User: The target is a CENP-V/GFA domain-containing protein from unclassified Agarivorans.

Target sequence: MIDLALRCHCGKIEGVVKQVSANSCNRMACYCKDCRRFANHLSADSNTLNEYGGTELYQVAPNSLRITQGAEHLACLRLKRKGIYRWYSACCNTPIANTVSIKLPFVSVFHDFVAEGQQPDLNLGKSLGAVHSDQALKPLPEHLQGLSQRKIVVKTVLKLLLWKLTGKGRPSPFFEDLGRAKVKPIILED

Starting minibinder: MSELLSEAEFRRIYDEFIDNGDDDFSPEDRERIKNNPLFFDRLWRAYKNGTILDLLFDDDILDDQ

Predicted structure:
């Protein structure tokens, strides 16, 4: 287990994921259009997207993630009025996390928010693979596909159920205990 | 229609998760889950029926076994 250091690109927001391991983190790459639209909205020149149009994500328990400095620079948006809550830095437009609500006990942290030098392949194990690979900008090579989407869904749901049953959804760095987002989201489309 | 995992494949993933799935998974919780076949049966039925994600919103998953 390690403490995974988090930092936005300019360094004003810092955080940590406490005592994370390959068993307490679901790593995956998401190729869905909405994750790509979020990344593109923040910066046209961002290195958030890989060559195939995917975002690298670290799904962790909410109570393990803490913002230790610069919380006043956190911002939130939803792509649509009923979309999920997407967190970023207002100071440098670093994508930080995707979240759904206080009731769903996960935070999908963007690789961009993981500090340099953390060596996630050594400390957190390999990515499970690609989700929504049919929405990639070009066909994925086999080594990026990983497990079938069926196996990825089952593995991730089992982990989320464990986090729900063991109370790891609270406290959240992004939602109040009663469910209000800690930062009022900007809604991009009506 | 997309191919489903067989019950045997699903059980292998389930058993691996119970045995190795989380460093904070207490021995008592692990034993309680292993000793209650209804946990597996409920998850398997939900997977087979396409409703496994709905379990995340069910506040009484542990109740009424």
């Amino acid at each position: 287990m390690i403490d995974l250091a988090l930092r936005c690109h300019c360094g004003k927001i810092e955080g940590v994921v406490k005592q994370v391991s390959a068993n307490s983190c679901n790593r995956m790459a998401c190729y869905c259009k909405d994750c790509r639209r979020f990344a593109n909205h923040l910066s046209a020149d961002s290195n958030t997207l890989n060559e195939y149009g995917g975002t690298e994500l670290y799904q962790v328990a909410p109570n393990s993630l803490r913002i230790t400095q610069g919380a006043e620079h956190l911002a939130c948006l939803r792509l649509k009025r009923k979309g999920i809550y997407r967190w970023y830095s207002a100071c440098c437009n670093t994508p930080i996390a995707n979240t759904v609500s206080i009731k769903l006990p996960f935070v999908s942290v963007f690789h961009d928010f993981v500090a340099e030098g953390q060596q996630p392949d050594l400390n957190l194990g390999k990515s499970l693979g690609a989700v929504h690979s049919d929405q990639a900008l070009k066909p994925l090579p086999e080594h990026l596909q990983g497990l079938s989407q069926r196996k990825i869904v089952v593995k991730t749901v089992l982990k989320l159920l464990l986090w729900k049953l063991t109370g790891k959804g609270r406290p959240s760095p992004f939602f109040e205990d009663l469910g209000r987002a800690k930062v009022k989201p900007i809604i991009l489309e009506d | 229609m997309s191919e489903l995992l067989s019950e045997a494949e699903f059980r292998r993933i389930y058993d691996e998760f119970i045995d190795n799935g989380d460093d904070d998974f207490s021995p008592e919780d692990r034993e309680r889950i292993k000793n209650n076949p209804l946990f597996f049966d409920r998850l398997w039925r939900a997977y087979k029926n396409g409703t496994i994600l709905d379990l995340l919103f069910d506040d009484d998953i542990l109740d009424d076994q």

Expert: All structures and binding changes discussed here are a computational model's predictions, not measurements.

User: What happens with Leu4 to Ser and Ile13 to Phe in the binder?

Expert: The mutant ranks lower than the parent. Either residue at position 4 only grazes target Arg150. In helix 1, Ile13 rests on target Lys151 and Val154, whereas Phe reaches Val154 and Lys155. The ring may fit less well, but these contacts don't clearly explain the drop.

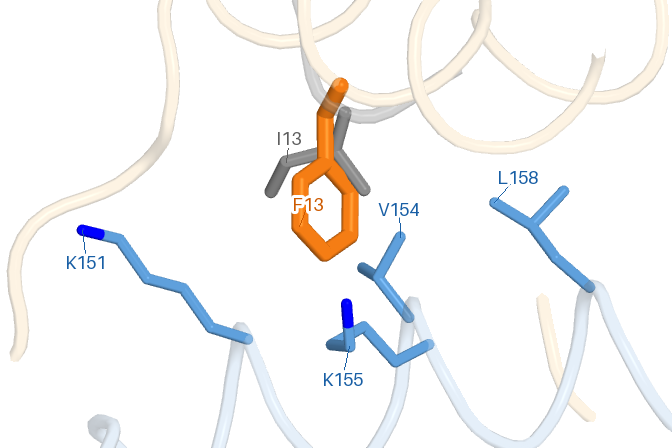
Ile13 to Phe beside target Lys151, Val154, Lys155 and Leu158, with the old side chain gray, the new one orange and target residues blue. The close-ups each come from a single predicted structure, whose polar contacts are dashed; the text goes by what most predictions agree on, which may be fewer bonds.

User: And Leu56 to Tyr with Phe57 to Leu?

Expert: Computed binding goes down. In helix 4, Leu56 sits against target Leu104, Leu160 and Leu161, and its backbone hydrogen-bonds to Lys164. Phe57 has little contact. The mutant cannot be placed reliably, so I can only infer that a bulky, polar-tipped ring suits that leucine cluster poorly.

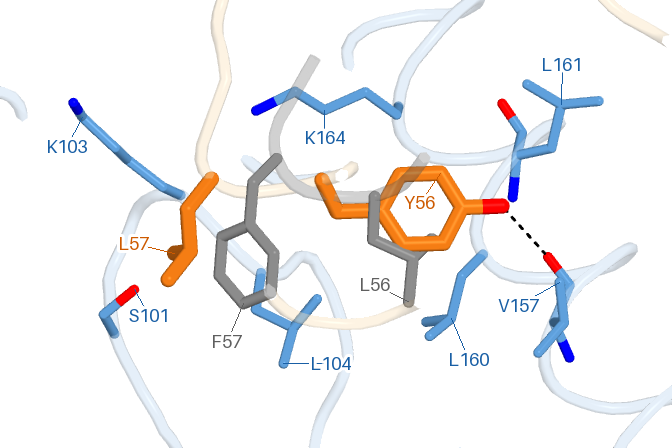
Leu56 to Tyr and Phe57 to Leu near target Leu104, Leu160, Leu161 and Lys164.

User: What about Ile52 to Lys and Leu56 to Ile?

Expert: This pair is predicted to impair binding, and its docking is uncertain. The parent's Ile52 lies on target Val157, so Lys would bring charge to a greasy patch. Ile56 stays hydrophobic but branches closer to the backbone. Either could be responsible.

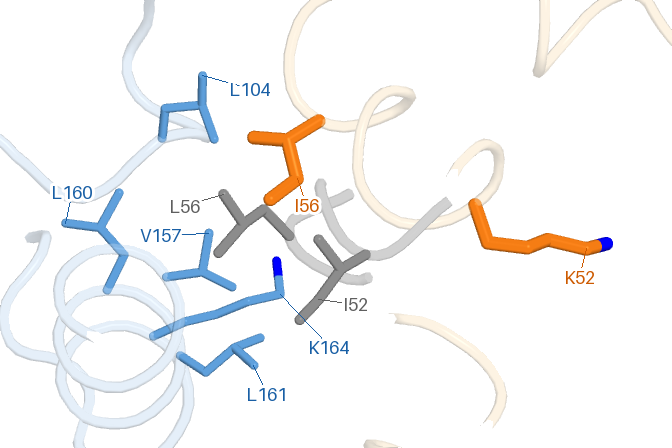
Ile52 to Lys and Leu56 to Ile, overlaid on the parent's pose near target Leu104, Val157 and Leu161.

User: Ile13 to Trp, together with Asp23 to Thr?

Expert: It is inferior by the score, with no dependable arrangement to inspect. Trp may crowd the spot Ile13 fills by target Lys151 and Val154. Thr might also disturb the binder's loop, where Asp23 touches target Met1 and hydrogen-bonds to target Ser21 and Asn23.

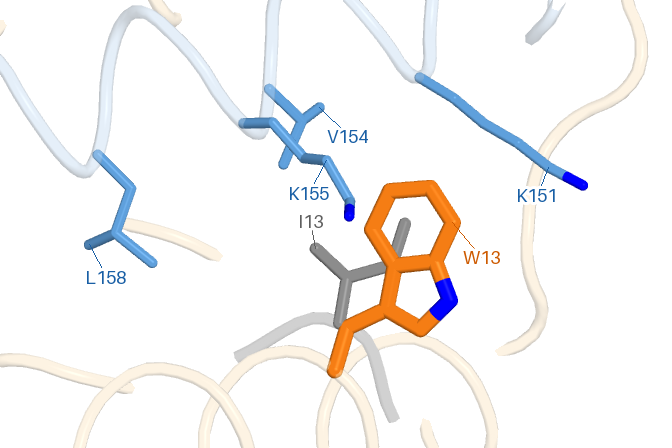
Ile13 to Trp near target Lys151, Val154, Lys155 and Leu158.

User: How does Asp23 to Asn with Leu56 to Arg fare?

Expert: It is predicted to bind far worse. The model settles on no clear complex, but Arg would put a positive charge among the target's leucines and near its Lys164, a plausible cause. Asn also removes a negative charge from the binder's loop.

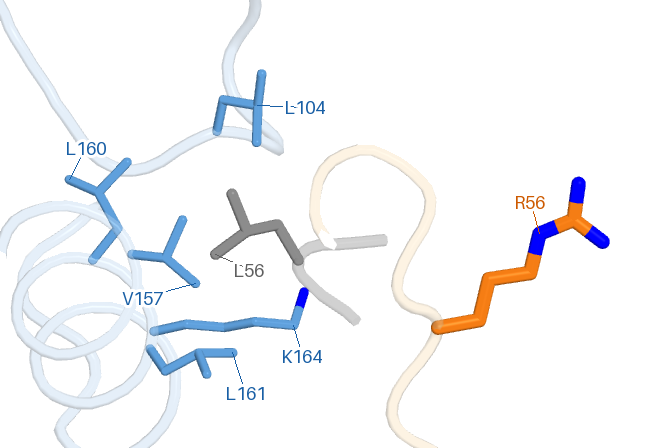
Leu56 to Arg, superimposed on the parent's pose by target Leu104, Leu160, Leu161 and Lys164.

User: And Glu16 to Ser with Leu56 to Thr?

Expert: That mutant ranks lower, and its placement is unresolved. Ser cannot make Glu16's salt bridge to target Lys155, and Thr offers the leucine cluster less hydrophobic surface. Every replacement of Leu56 so far accompanies a decline, though always alongside another substitution.

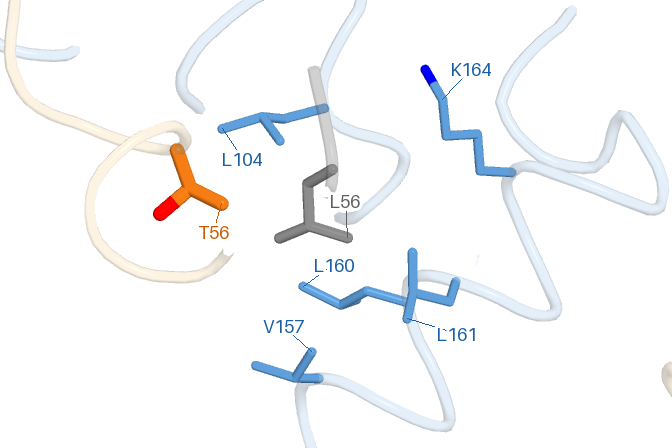
Leu56 to Thr, laid over the parent's pose near target Leu104, Leu160 and Leu161.

User: What do Gly21 to Ala and Ile61 to Tyr do?

Expert: Computed binding is essentially unchanged, so the parent stays. Ala21 loses glycine's backbone hydrogen bond to target Lys159 and just brushes Leu162, while binder Asp22 lets go of both and Asp24 picks up Leu162. Ile61 lies against target Leu161, Lys164 and Leu165, but Tyr finds no lasting partner. These loop contacts seem dispensable or compensated.

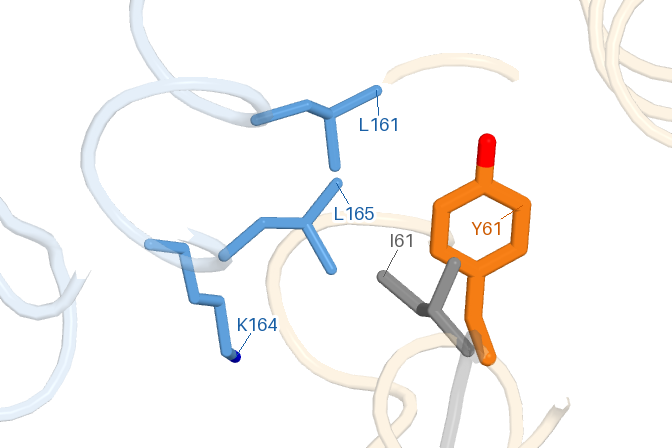
Ile61 to Tyr beside target Leu161, Lys164 and Leu165.

User: Suppose Leu4 and Leu5 both go to Phe?

Expert: The mutant is predicted to bind worse. Position 4 remains peripheral, while Phe5 keeps leucine's contacts with target Arg150 and Lys151 and adds Val154. However, binder Ile13 leaves Lys151 and Glu16 loses its salt bridge, so the larger ring may nudge helix 1.

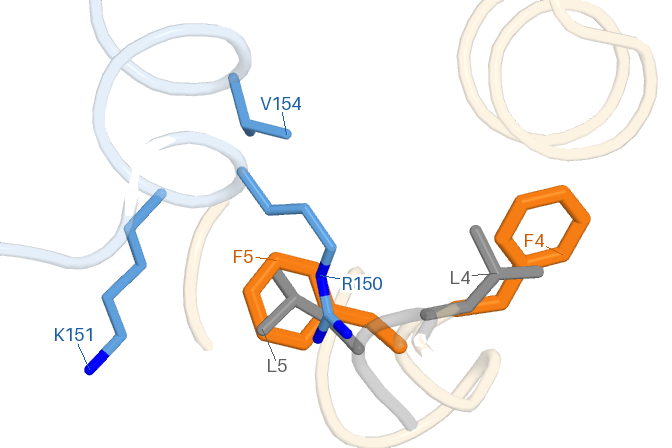
Leu4 to Phe and Leu5 to Phe near target Arg150, Lys151 and Val154.

User: Glu16 to Asp and Leu55 to Gly?

Expert: Computed binding falls, and no trustworthy structure emerges. Asp keeps the charge but has less reach toward target Lys155. Leu55 only skims target Leu161 and Lys164, yet flexible glycine could destabilize helix 4, which carries Leu56.

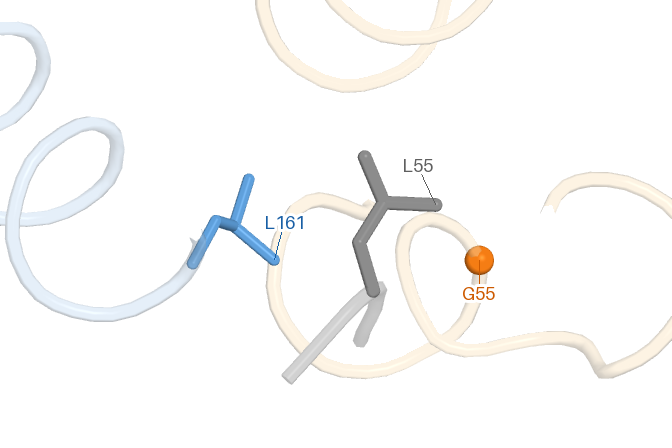
Leu55 to Gly, overlaid on the parent's pose beside target Leu161.

User: What about Phe17 to Ala with Asp24 to Glu?

Expert: This mutant ranks far higher and becomes the parent. In helix 1, Phe17 covers target Leu158, Lys159 and Leu162, whereas Ala makes a backbone hydrogen bond to Lys159. Binder Tyr14 and Ile18 take over the two leucines, and Ile13 shifts from Lys151 to Lys155.

In the loop, Asp24 pairs with target Lys168. Glu instead lies against target Ser24 and Lys159, forms a salt bridge with Lys159, and hydrogen-bonds to Trp163 and, through the backbone, Lys168. The salt bridges from binder Glu16 to Lys155 and Asp22 to Lys159 disappear. Removing the ring may let helix and loop settle better, but the two substitutions' shares cannot be separated.

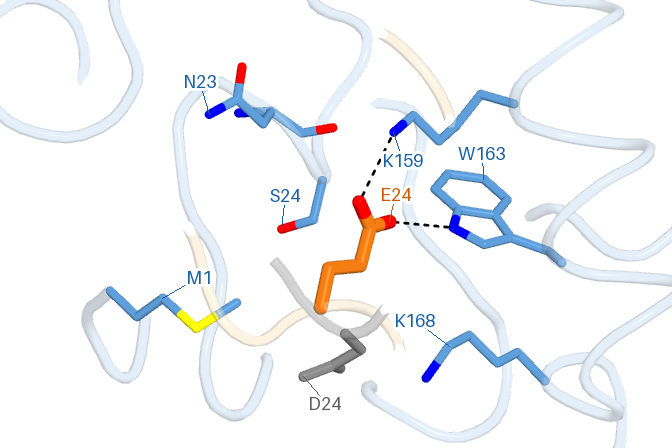
Asp24 to Glu among target Ser24, Lys159, Trp163 and Lys168.

User: From that parent, Ile18 to Pro and Phe25 to Ala?

Expert: Computed binding drops sharply, leaving no credible docking. Ile18 touches target Leu162, and Phe25 now spans Leu162, Trp163, Thr166 and Lys168. Ala would strip away most of that coverage, while proline could distort helix 1.

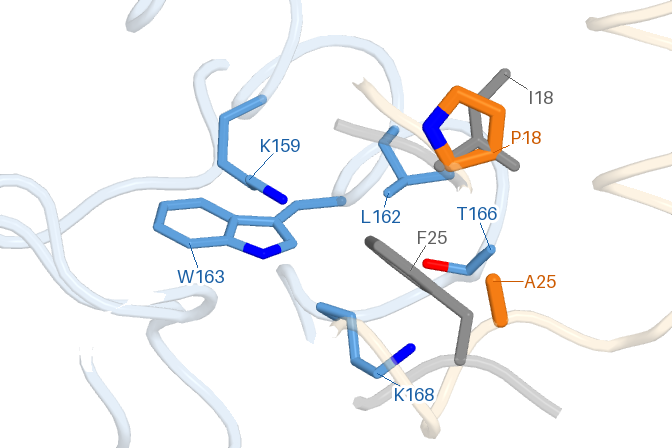
Ile18 to Pro and Phe25 to Ala near target Leu162, Trp163, Thr166 and Lys168.

User: And Ile18 to Tyr with Phe25 to Asn?

Expert: It is inferior to the parent by the score. Tyr18 keeps target Leu162 and adds packing and a hydrogen bond to Leu158, which binder Tyr14 gives up. Asn25 retains Leu162 and hydrogen-bonds to Thr166 but loses Trp163 and Lys168. The new polar bonds probably don't repay the missing aromatic surface.

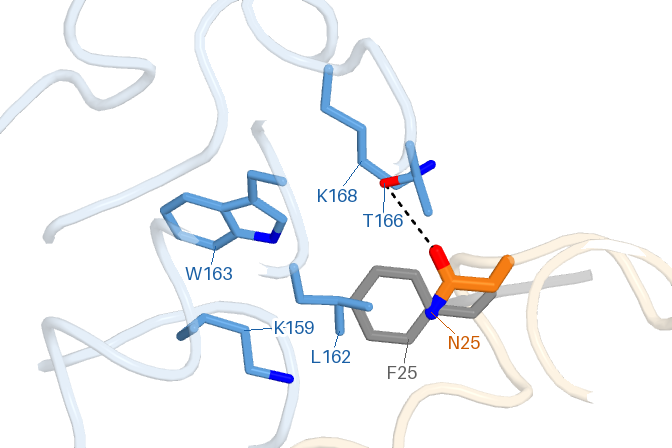
Phe25 to Asn near target Leu162, Trp163, Thr166 and Lys168.

User: How about Ile13 to Trp and Glu24 to Asp?

Expert: The pair is predicted to impair binding greatly. Asp24 keeps glutamate's salt bridge and hydrogen bonds, losing only its packing against target Lys159. Trp13 adds target Lys151, but binder Ser2, Leu5 and Tyr14 lose contact with Arg150, Val154 and Leu158, respectively. Bulk at 13 may displace its neighbors, though the shorter acid could contribute too.

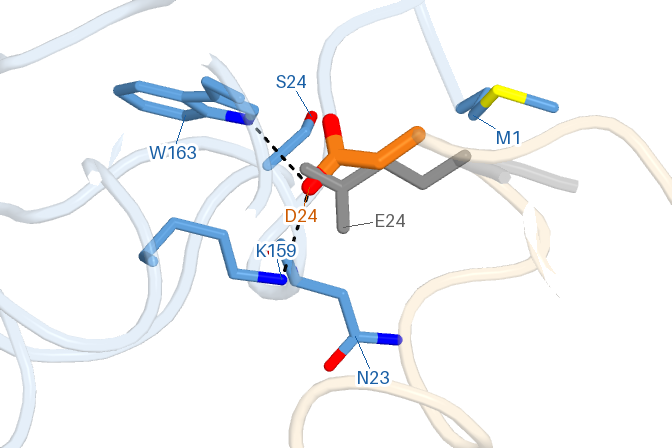
Glu24 to Asp near target Ser24, Lys159 and Trp163.

User: What happens with Ile18 to Leu and Ile52 to Leu?

Expert: The mutant is predicted to bind better and becomes the parent. Both positions keep their target partners, Leu162 and Val157 respectively. Binder Phe10 replaces Tyr14 on target Leu158 and Ile33 gains Leu165, while Asp22 loses a hydrogen bond to target Asn23 and Asp59 its salt bridge to Lys164. Leucine favors helices more than isoleucine does and may fit more snugly, but neither substitution is tested alone.

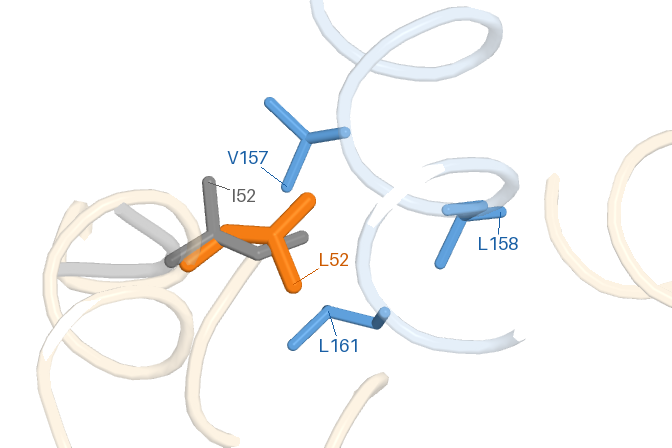
Ile52 to Leu beside target Val157, Leu158 and Leu161.

User: And Asp23 to Ser with Glu24 to Arg?

Expert: It ranks lower, so the parent stands. Asp23 scarcely meets target Met1, whereas Ser rests on it and hydrogen-bonds to the target's Gln19 backbone. Arg24 reaches target Lys18, Gln19 and Ser64, but gives up the Lys159 salt bridge and Trp163 hydrogen bond. Although binder Asp22 takes over that salt bridge, losing two acids and adding a base probably suits this lysine-rich surface poorly.

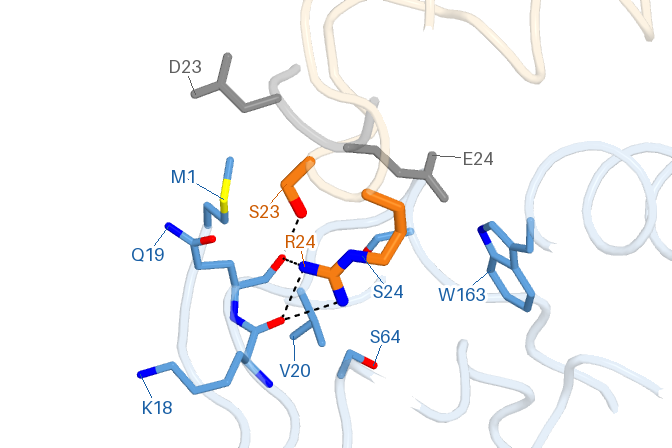
Asp23 to Ser and Glu24 to Arg near target Met1, Lys18, Gln19, Ser64 and Trp163.

User: Which design is best overall, and what does this target want?

Expert: The best carries Phe17 to Ala, Ile18 to Leu, Asp24 to Glu and Ile52 to Leu. It ranks far above the start, with a confidently modelled interface.

Its sequence: MSELLSEAEFRRIYDEALDNGDDEFSPEDRERIKNNPLFFDRLWRAYKNGTLLDLLFDDDILDDQ

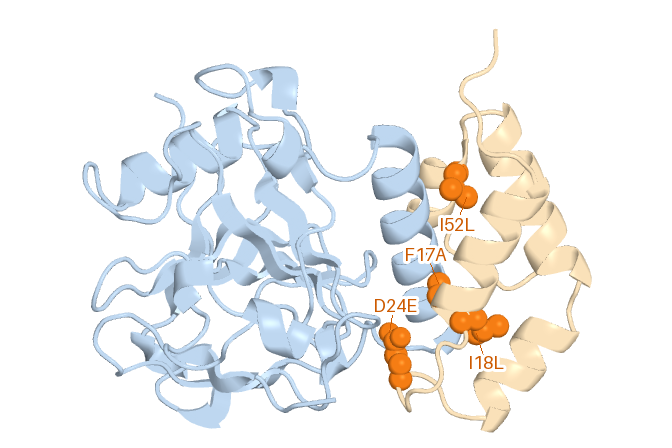
The final complex, with the target pale blue, the binder pale orange and side chains that differ from the start as orange spheres.

The predictions favor hydrophobic coverage of the target helix from Val154 to Leu165. Binder Leu5, Phe10 and Ile13 gather around Val154, Leu18 meets Leu162, Leu52 meets Val157, and Leu56 fills the Leu104, Leu160 and Leu161 cluster. They also favor an aromatic at binder position 25 against target Leu162 and Trp163, and a small residue at 17 combined with glutamate at 24, facing target Lys159 and Trp163.

Since all substitutions come in pairs, the cautions are inferences: avoid large rings at binder position 13, replacements for Leu56, positive charge at 24 or 52, small side chains at 25, and proline or glycine within the contacting helices.